Side-chain swaps in a minibinder against a Bacteroidota cupin

This site on a cupin from Bacteroidota poses a mixed chemical problem. Its helical stretch exposes aromatic and aliphatic side chains, while the neighboring loops combine rings, charges and backbone groups. A binder has to cover the greasy surface without stranding polar groups away from water.

Target sequence, possibly one domain of the protein: MQRNSFLKAGLATATFLASPFLWAADTLKNYRVDKGFKVDAGKDRFNHAISLFDGDTFMTKVSTKDTNGDMYVYESSRIKEGGPALHTHFDQDEMWYVLEGEFLIKVGDVIHQAKAGDTVFGPRNVPHCFAKIGSGDGRLLMTFQPAGKMEAFFQKVSEGALKTMSEAEQDKFREDHGFKRVGPPINQLKK

Starting binder, 65 residues with two helices: GFDMPDVEIPDDMTEKEMIQLLARLYMAFEAQNPGGASDEEEDKFERYIYKLIEEFYEKRARRQR

A model of the two together, with the target as the first chain:
């Protein structure tokens, strides 16, 4: 939608746009895919799955760039029990869809037990966290809307960004990517 | 009309370099359509541009391997 409107508006209002460079910069900035696609089960959108958090594998299904930041979707394959600390996203809603295994998903004051086929929604500014439970593999389809900087955050973590940071530096790094820790993981929280 | 050049996107192209390329292509498109392009020609140019941008982001995502 915005792609066609931007191009025609640019051509129709050429007297206001100062240069081809402004058009080019806006075109790149406003890019989103104009055709649908399929990503096969177990595959990454770009054939570049990432490993992070010592035992997690993330596979991008819909990239931030595919949607001009409107949505980021990835599969999280998790082999260890547990999960992240309690945190809050400033400007992103988050959704969990359980593909395999069982999870505890805390949103606000409620801990949901979720199994394959269940959906849990975590609104922005509401503290949340989750934990894989049980000895089998766990798999989640994760969504952020809007995407924010979460894809970039996970990419940098997979490249070792946190390993060189103090706790204070890690907190700033999270905040630079749109979220903050506000409490411990579920294993240290009462249900 | 617009003759669409066969442009190769380098694996290490920067966003600044991509913007420069797109600007050159836009100037070429305008030069070849001085009275304005038809809707069909504009759609064709848009598809060409979007394929280049898709290739740019695809190569950047793979470069981090």
């Amino acid at each position: 939608m915005q792609r066609n409107s931007f191009l025609k508006a640019g051509l129709a209002t050429a007297t206001f746009l100062a240069s081809p460079f402004l058009w080019a910069a806006d075109t790149l900035k406003n890019y989103r895919v104009d055709k649908g696609f399929k990503v096969d089960a177990g595959k990454d959108r770009f054939n570049h799955a990432i490993s992070l958090f010592d035992g997690d594998t993330f596979m991008t299904k819909v990239s931030t760039k595919d949607t001009n930041g409107d949505m980021y979707v990835y599969e999280s394959s998790r082999i260890k029990e547990g999960g992240p600390a309690l945190h809050t996203h400033f400007d992103q809603d988050e959704m969990w869809y359980v593909l395999e295994g069982e999870f505890l998903i805390k949103v606000g004051d409620v801990i949901h037990q979720a199994k394959a086929g269940d959906t849990v929604f975590g609104p922005r500014n509401v503290p949340h966290c989750f934990a894989k439970i049980g000895s089998g593999d766990g798999r989640l389809l994760m969504t952020f809307q809007p995407a924010g900087k979460m894809e970039a955050f996970f990419q940098k973590v997979s490249e070792g960004a946190l390993k060189t940071m103090s706790e204070a530096e890690q907190d700033k790094f999270r905040e630079d990517h749109g979220f903050k820790r506000v409490g411990p993981p579920i294993n240290q929280l009462k249900k | 009309g617009f003759d669409m050049p066969d442009v190769e996107i380098p694996d290490d192209m920067t966003e600044k370099e991509m913007i420069q390329l797109l600007a050159r292509l836009y100037m070429a498109f305008e030069a070849q359509n001085p009275g304005g392009a038809s809707d069909e020609e504009e759609d064709k140019f848009e598809r060409y541009i979007y394929k280049l941008i898709e290739e740019f982001y695809e190569k950047r995502a793979r470069r981090q391997r």

The structures here are predicted, and every binding outcome is computed from their interfaces rather than measured. Each step is made on the best design so far and compared with it.

1. The binder's alanine 23 goes to tryptophan and alanine 61 to valine. Ala23 in helix 1 rests against target Pro20 and Phe21, and Ala61 in helix 2 against target Phe46. Adding these swaps should make binding much weaker, so both are dropped. The variant cannot be placed reliably on the target. Crowding at snug positions is plausible, though either swap could be responsible.

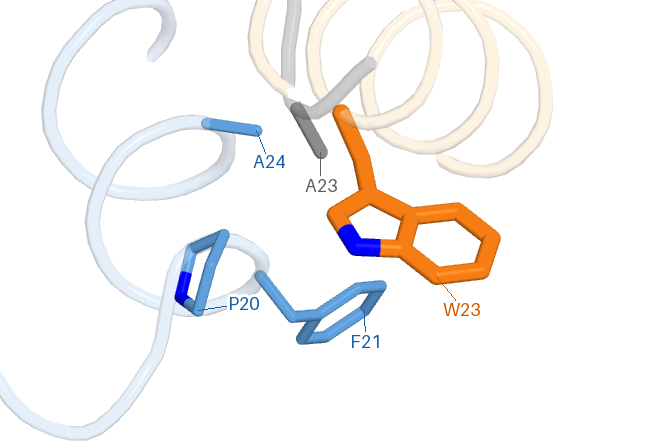
Binder alanine 23 to tryptophan, with the old side chain gray, the new one orange, and target Pro20, Phe21 and Ala24 blue. These views use one predicted model apiece and draw its polar contacts as dashes; the text counts only contacts that most of the models share.

2. In binder helix 1, isoleucine 19 goes to tyrosine and alanine 23 to methionine. Ile19 touches target Ala24, Ala25 and Leu28, while Ala23 meets target Pro20 and Phe21. The computed binding call is weakened, and the starting design stays. No dependable binding arrangement emerges, perhaps because larger side chains hold the helix off the target.

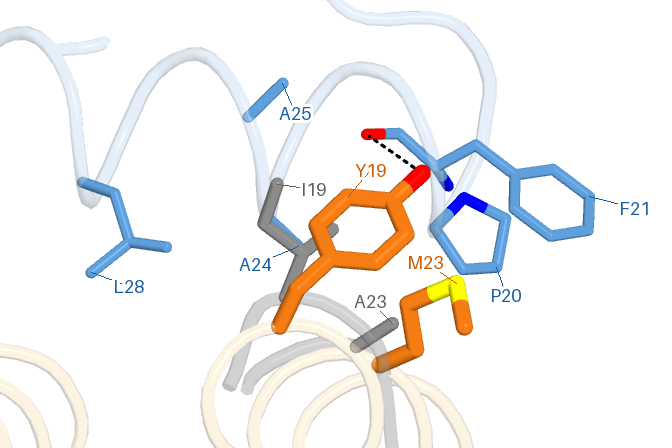
Binder isoleucine 19 to tyrosine and alanine 23 to methionine, with target Pro20, Phe21, Ala24, Ala25 and Leu28.

3. The binder's tyrosine 57 goes to leucine and arginine 65 to glutamine. Tyr57 in helix 2 lies against target Leu28, Tyr31 and Lys65 and hydrogen bonds to that leucine's backbone; the terminal Arg65 touches target His48. When introduced, the pair is predicted to impair binding severely and is discarded. The binder's placement becomes uncertain. Leucine lacks both ring and hydroxyl, a likely cost, though the tail swap may contribute.

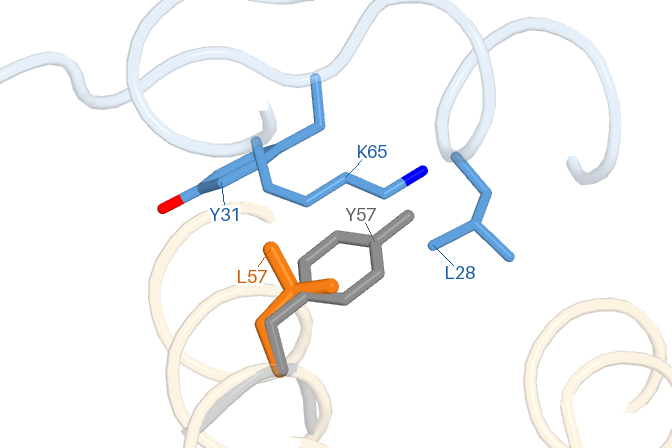
Binder tyrosine 57 to leucine, laid onto the earlier pose, with target Leu28, Tyr31 and Lys65.

4. In binder helix 2, glutamate 42 goes to aspartate and tyrosine 57 to glutamate. Glu42 touches target Leu11, and Tyr57 sits among target Leu28, Tyr31 and Lys65. These swaps should make binding far weaker, and neither is kept. There is no trustworthy complex to inspect, but a carboxylate is probably a poor substitute for an aromatic ring here, even with a lysine nearby.

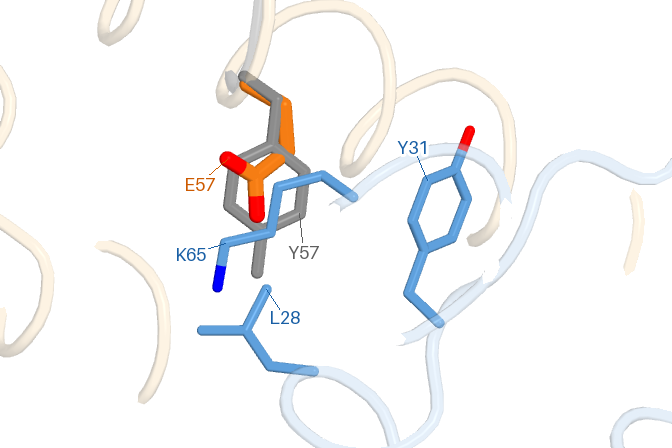
Binder tyrosine 57 to glutamate, laid onto the earlier pose, with target Leu28, Tyr31 and Lys65.

5. The binder's glutamate 54 goes to serine and tyrosine 57 to proline. Glu54 only grazes target Tyr31 and Arg45, whereas Tyr57 supplies packing and the bond to target Leu28. The predicted call is greatly weakened binding, so the starting design stays. Again the placement is unresolved. Proline removes the ring and may also distort helix 2.

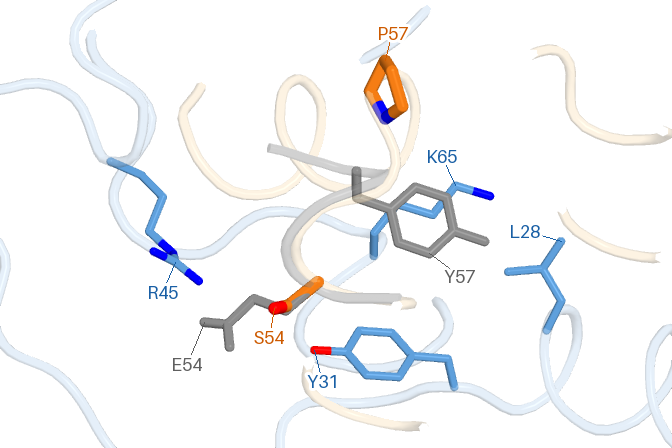
Binder tyrosine 57 to proline and glutamate 54 to serine, laid onto the earlier pose, with target Leu28, Tyr31, Arg45 and Lys65.

6. In binder helix 2, glutamate 46 goes to arginine and tyrosine 50 to asparagine. Glu46 has no lasting partner, and Tyr50 leans on target Tyr31 and Asp34. Together they are predicted to improve binding, and both carry forward. Asn50 still touches target Tyr31 and hydrogen bonds to target Asp34, which Arg46 just reaches. Binder Glu54 gains a salt bridge to target Arg45, while binder Tyr26 leaves target Leu11. An amide donor and a nearby positive charge probably suit the aspartate, though their contributions cannot be separated.

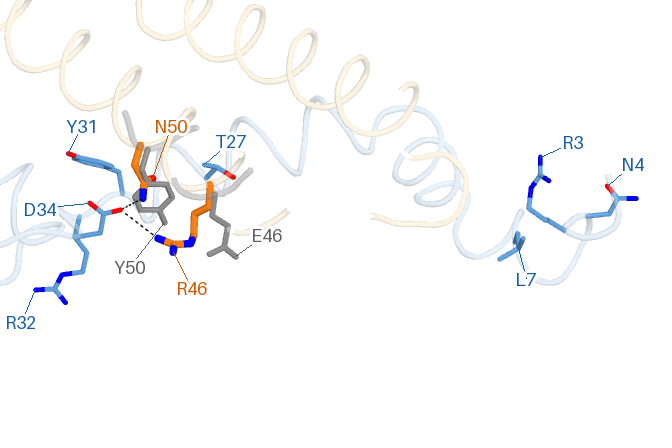
Binder tyrosine 50 to asparagine and glutamate 46 to arginine, with target residues including Tyr31, Arg32 and Asp34.

7. The binder's glutamate 15 goes to leucine and lysine 51 to aspartate. Glu15 in helix 1 brushes target Leu28; Lys51 in helix 2 has no regular contact. Adding them should leave binding about the same, and neither is kept. Leu15 settles against target Leu28, but binder Ile19 loses that residue and target Ala24. Asp51 pairs with target Lys35 yet sits near the like-charged target Asp34. Even with added contacts near the binder's tail, gains and losses seem to cancel.

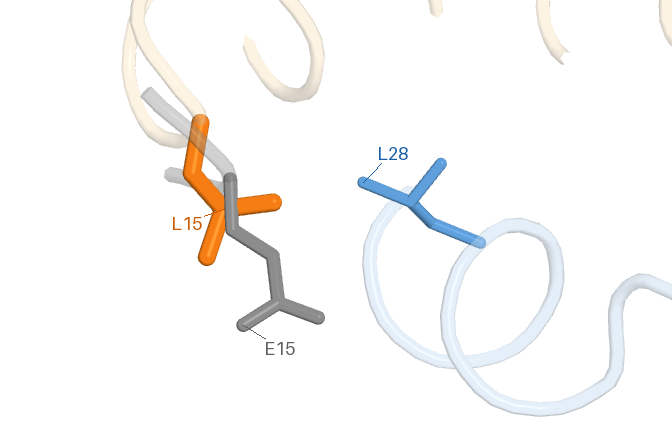
Binder glutamate 15 to leucine, beside target Leu28.

8. The binder's glutamine 20 goes to phenylalanine and arginine 62 to isoleucine. Gln20 in helix 1 skims target Phe21, and Arg62, late in helix 2, hydrogen bonds to the backbone of target Phe46. Modelled binding is weakened relative to the best design so far, so both are dropped. Phe20 now lies against target Phe21 and Ile62 against target His48. That packing apparently fails to repay the lost hydrogen bond.

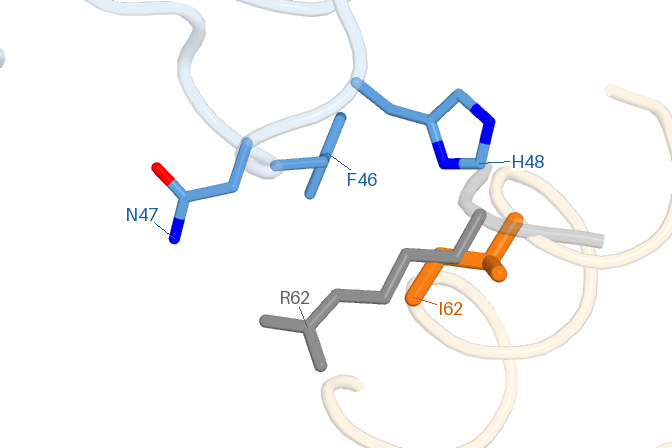
Binder arginine 62 to isoleucine, with target Phe46, Asn47 and His48.

9. The binder's alanine 23 goes to valine and arginine 62 to methionine. Ala23 touches target Pro20 and Phe21, and Arg62 bonds to the target's Phe46 backbone. In this binder, the pair is predicted to impair binding and is set aside. Val23 keeps both partners, but Met62 only grazes target His48. Binder Tyr57 recovers its bond to target Leu28, which had lapsed, while binder Ile19 loses target Ala24. Losing arginine's hydrogen bond is again a likely cost, although valine's bulk may matter too.

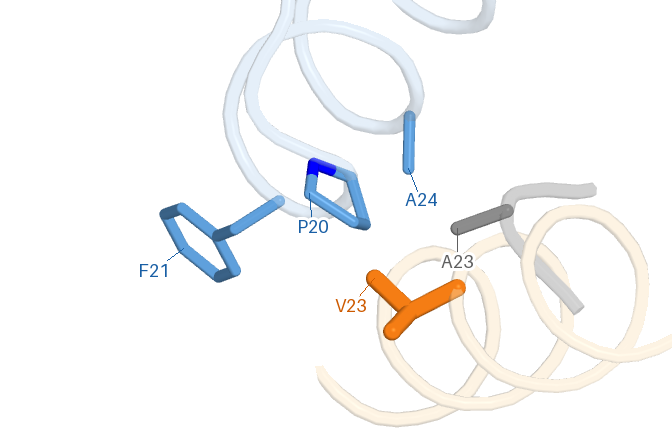
Binder alanine 23 to valine, with target Pro20, Phe21 and Ala24.

10. The binder's isoleucine 53 goes to phenylalanine and arginine 65 to leucine. Ile53 in helix 2 nestles against target Leu28 and Tyr31, and Arg65 holds target His48 through packing and a backbone hydrogen bond. These swaps should make binding much weaker and are discarded. No reliable complex is predicted. The ring may overfill a tight space, but the tail swap is equally a suspect.

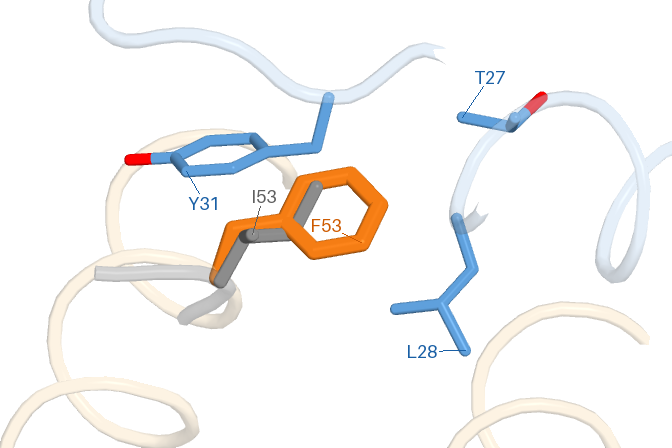
Binder isoleucine 53 to phenylalanine, with target Thr27, Leu28 and Tyr31.

11. The binder's lysine 16 goes to glutamate and glutamate 54 to glycine. Lys16 in helix 1 has no consistent partner, while Glu54 forms a salt bridge with target Arg45. The computed binding call is improved, and both carry forward. Glu16 stays off the target, and Gly54 only brushes target Tyr31. Binder Ile53 gains target Thr27, binder Arg62 settles onto target Phe46, and binder Tyr57 bonds to the target's Leu28 backbone, although binder Ile19 loses target Ala24. Glycine usually destabilizes helices, but here it may allow a closer approach; the charge reversal could also help.

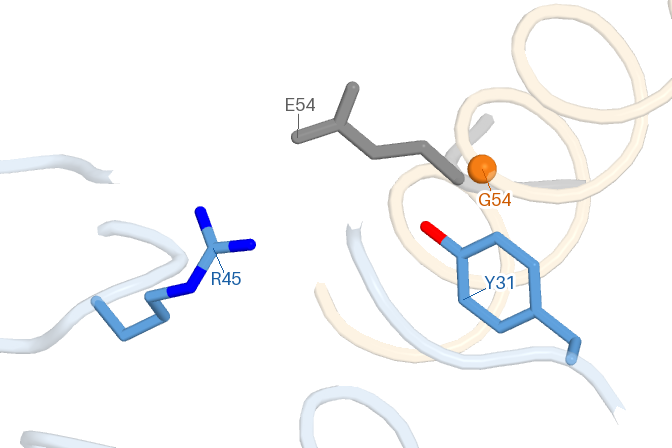
Binder glutamate 54 to glycine, with target Tyr31 and Arg45.

12. The binder's leucine 22 goes to valine and glutamate 42 to isoleucine. Leu22 in helix 1 touches target Ala24, and Glu42 by now touches target Phe6. When introduced, they have little predicted effect on binding and are not kept. Val22 meets target Trp23, Ala24 and Leu28, and binder Ile42 and Tyr26 reach target Leu11. However, binder Phe56 and Tyr57 lose their packing against target Leu28, so contact seems merely redistributed.

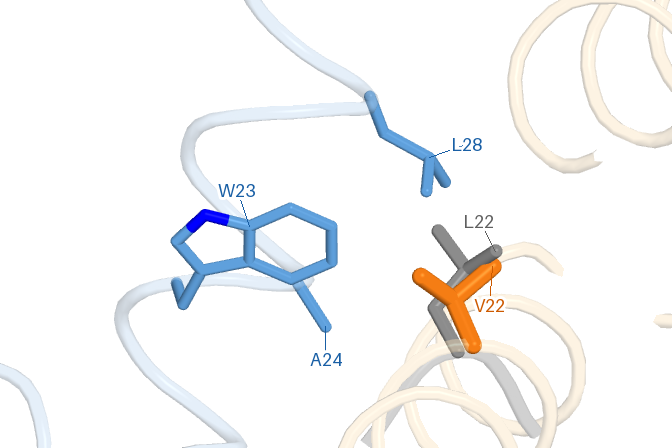
Binder leucine 22 to valine, with target Trp23, Ala24 and Leu28.

13. The binder's glutamate 42 goes to phenylalanine and tyrosine 57 to tryptophan. Glu42 rests on target Phe6, and Tyr57 on target Leu28, Tyr31 and Lys65. Adding these should make little difference to binding, so the best design so far stands. Phe42 finds no stable partner. Trp57 keeps the tyrosine's packing without its hydrogen bond, suggesting that a broad aromatic face matters more than the hydroxyl.

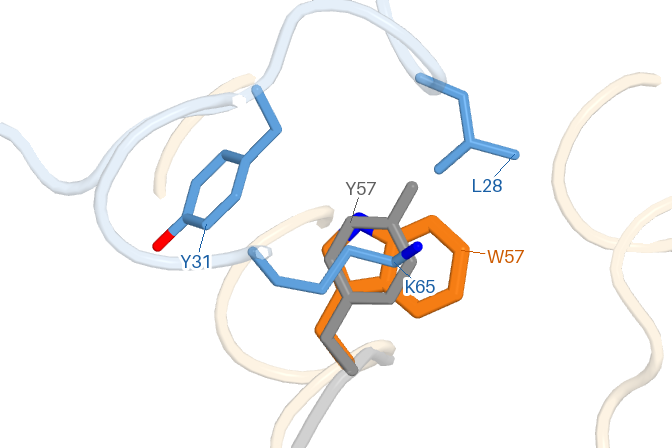
Binder tyrosine 57 to tryptophan, with target Leu28, Tyr31 and Lys65.

14. In binder helix 1, tyrosine 26 goes to glutamine and glutamate 30 to alanine. Tyr26 touches target Pro20 and Trp23, while Glu30 makes no lasting contact. The predicted binding call is essentially unchanged, and neither is kept. Gln26 lies against target Phe16 and Trp23, and binder Glu15 gains target Leu28. Glutamine may be long enough to supply comparable contact.

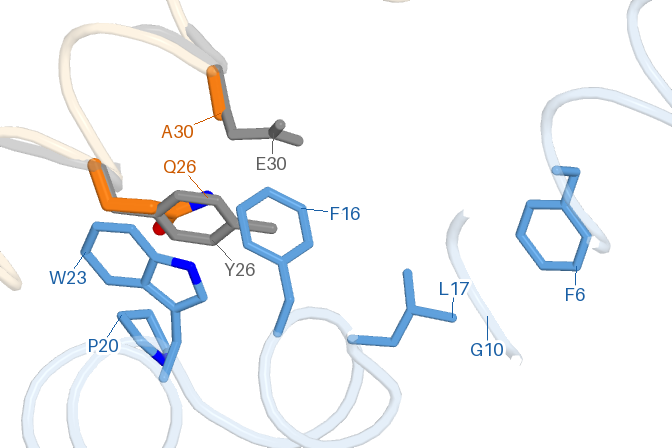
Binder tyrosine 26 to glutamine and glutamate 30 to alanine, with target residues including Phe16, Pro20 and Trp23.

15. The binder's alanine 37 goes to glycine and phenylalanine 45 to leucine. Ala37 is a loop residue without a regular partner; Phe45 in helix 2 touches target Phe6 and Trp23. The pair is expected to impair binding and is dropped. Leu45 contacts target Leu7 instead of those rings. Lost aromatic packing is the likely reason, though a looser loop could contribute.

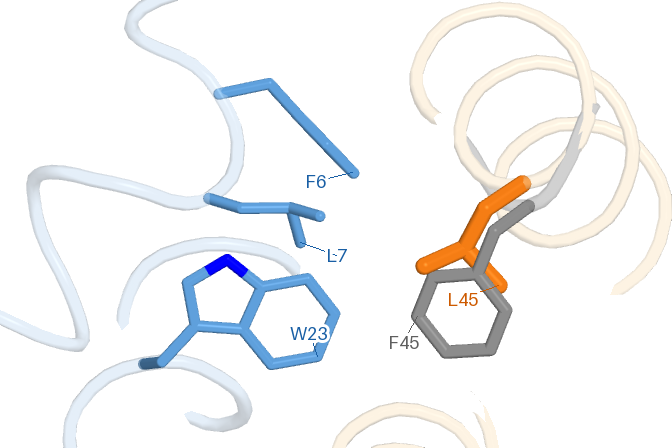
Binder phenylalanine 45 to leucine, with target Phe6, Leu7 and Trp23.

16. In binder helix 2, aspartate 43 goes to asparagine and phenylalanine 56 to histidine. Asp43 has no firm contact, and Phe56 touches target Leu28. These swaps should leave binding about the same and are not kept. Neither new side chain engages the target, but binder Glu15 comes against target Leu28, perhaps compensating.

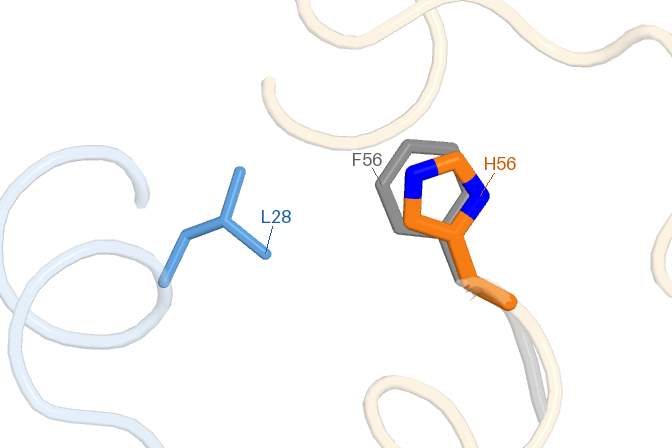
Binder phenylalanine 56 to histidine, with target Leu28.

17. In binder helix 2, glutamate 58 goes to leucine and arginine 62 to glycine. Both lie against target Phe46. Glu58 also forms a salt bridge with target Arg45, and Arg62 makes backbone-mediated hydrogen bonds with target Phe46 and His48. The computed call is weakened binding, so both are dropped. Leu58 retains only the packing, and Gly62 loses contact. The missing polar links probably loosen the hold on this target loop.

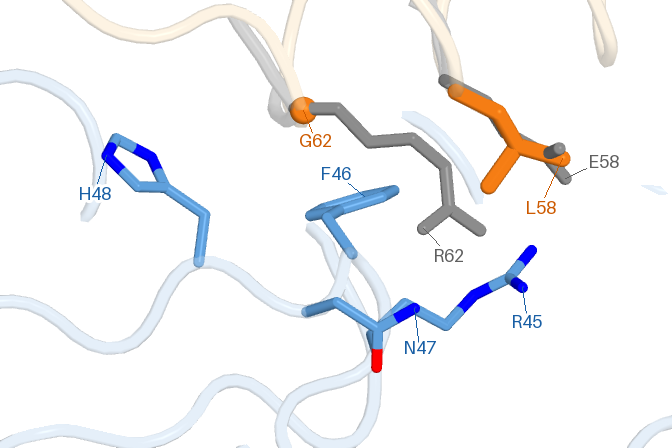
Binder arginine 62 to glycine and glutamate 58 to leucine, with target Arg45, Phe46, Asn47 and His48.

18. The binder's arginine 24 goes to alanine and glutamine 64 to asparagine. Arg24 in helix 1 has no persistent partner; Gln64 in the tail makes a backbone hydrogen bond with target Gln155. When introduced, they have no clear effect on predicted binding and are not kept. Asn64 only skims target His48, Gln155 and Glu159, while binder Glu15 gains target Leu28. This peripheral hydrogen bond appears dispensable.

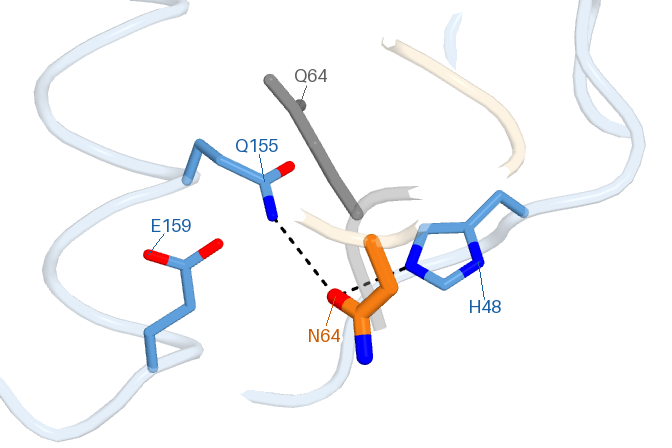
Binder glutamine 64 to asparagine, with target His48, Gln155 and Glu159.

The best design overall carries glutamate 46 to arginine and tyrosine 50 to asparagine from step 6, plus lysine 16 to glutamate and glutamate 54 to glycine from step 11. It is predicted to bind far better than the start, with a confidently modelled interface.

Final sequence: GFDMPDVEIPDDMTEEEMIQLLARLYMAFEAQNPGGASDEEEDKFRRYINKLIGEFYEKRARRQR

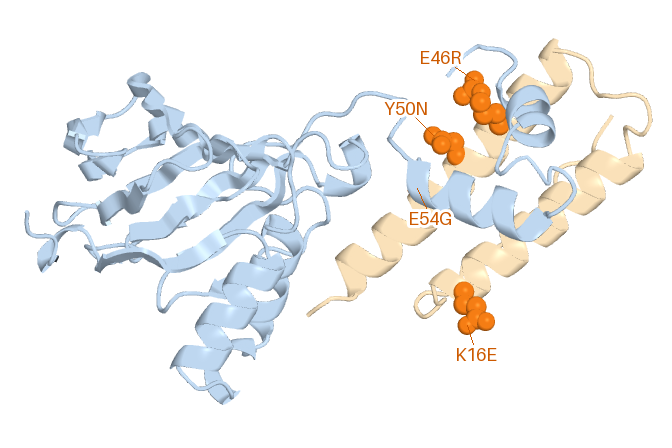
The whole final complex, with the target pale blue, the binder pale orange and side chains that differ from the start as orange spheres.

The predictions favor a closely fitted hydrophobic center. Binder Ile19, Leu22 and Ile53 cover the target helix around Ala24 and Leu28, and a small binder Ala23 faces target Pro20 and Phe21. Aromatic rings are favored at binder position 45, against target Phe6 and Trp23, and at position 57, where tyrosine or tryptophan meets target Leu28, Tyr31 and Lys65.

Along the target's loops, they favor matched polar partners: binder Asn50, with Arg46 nearby, for target Asp34; binder Glu58 for target Arg45; and binder Arg62 and Arg65 for target Phe46 and His48. Binder Gly54, together with Glu16, is preferred even at the cost of a salt bridge, while positions 22, 26, 42, 56 and 64 tolerate some change.

Since every swap came paired, individual preferences remain inferences. With that caution, the predictions favor avoiding extra bulk at binder positions 23 and 53, nonaromatic residues at 45 and 57, and removal of the arginines at 62 and 65.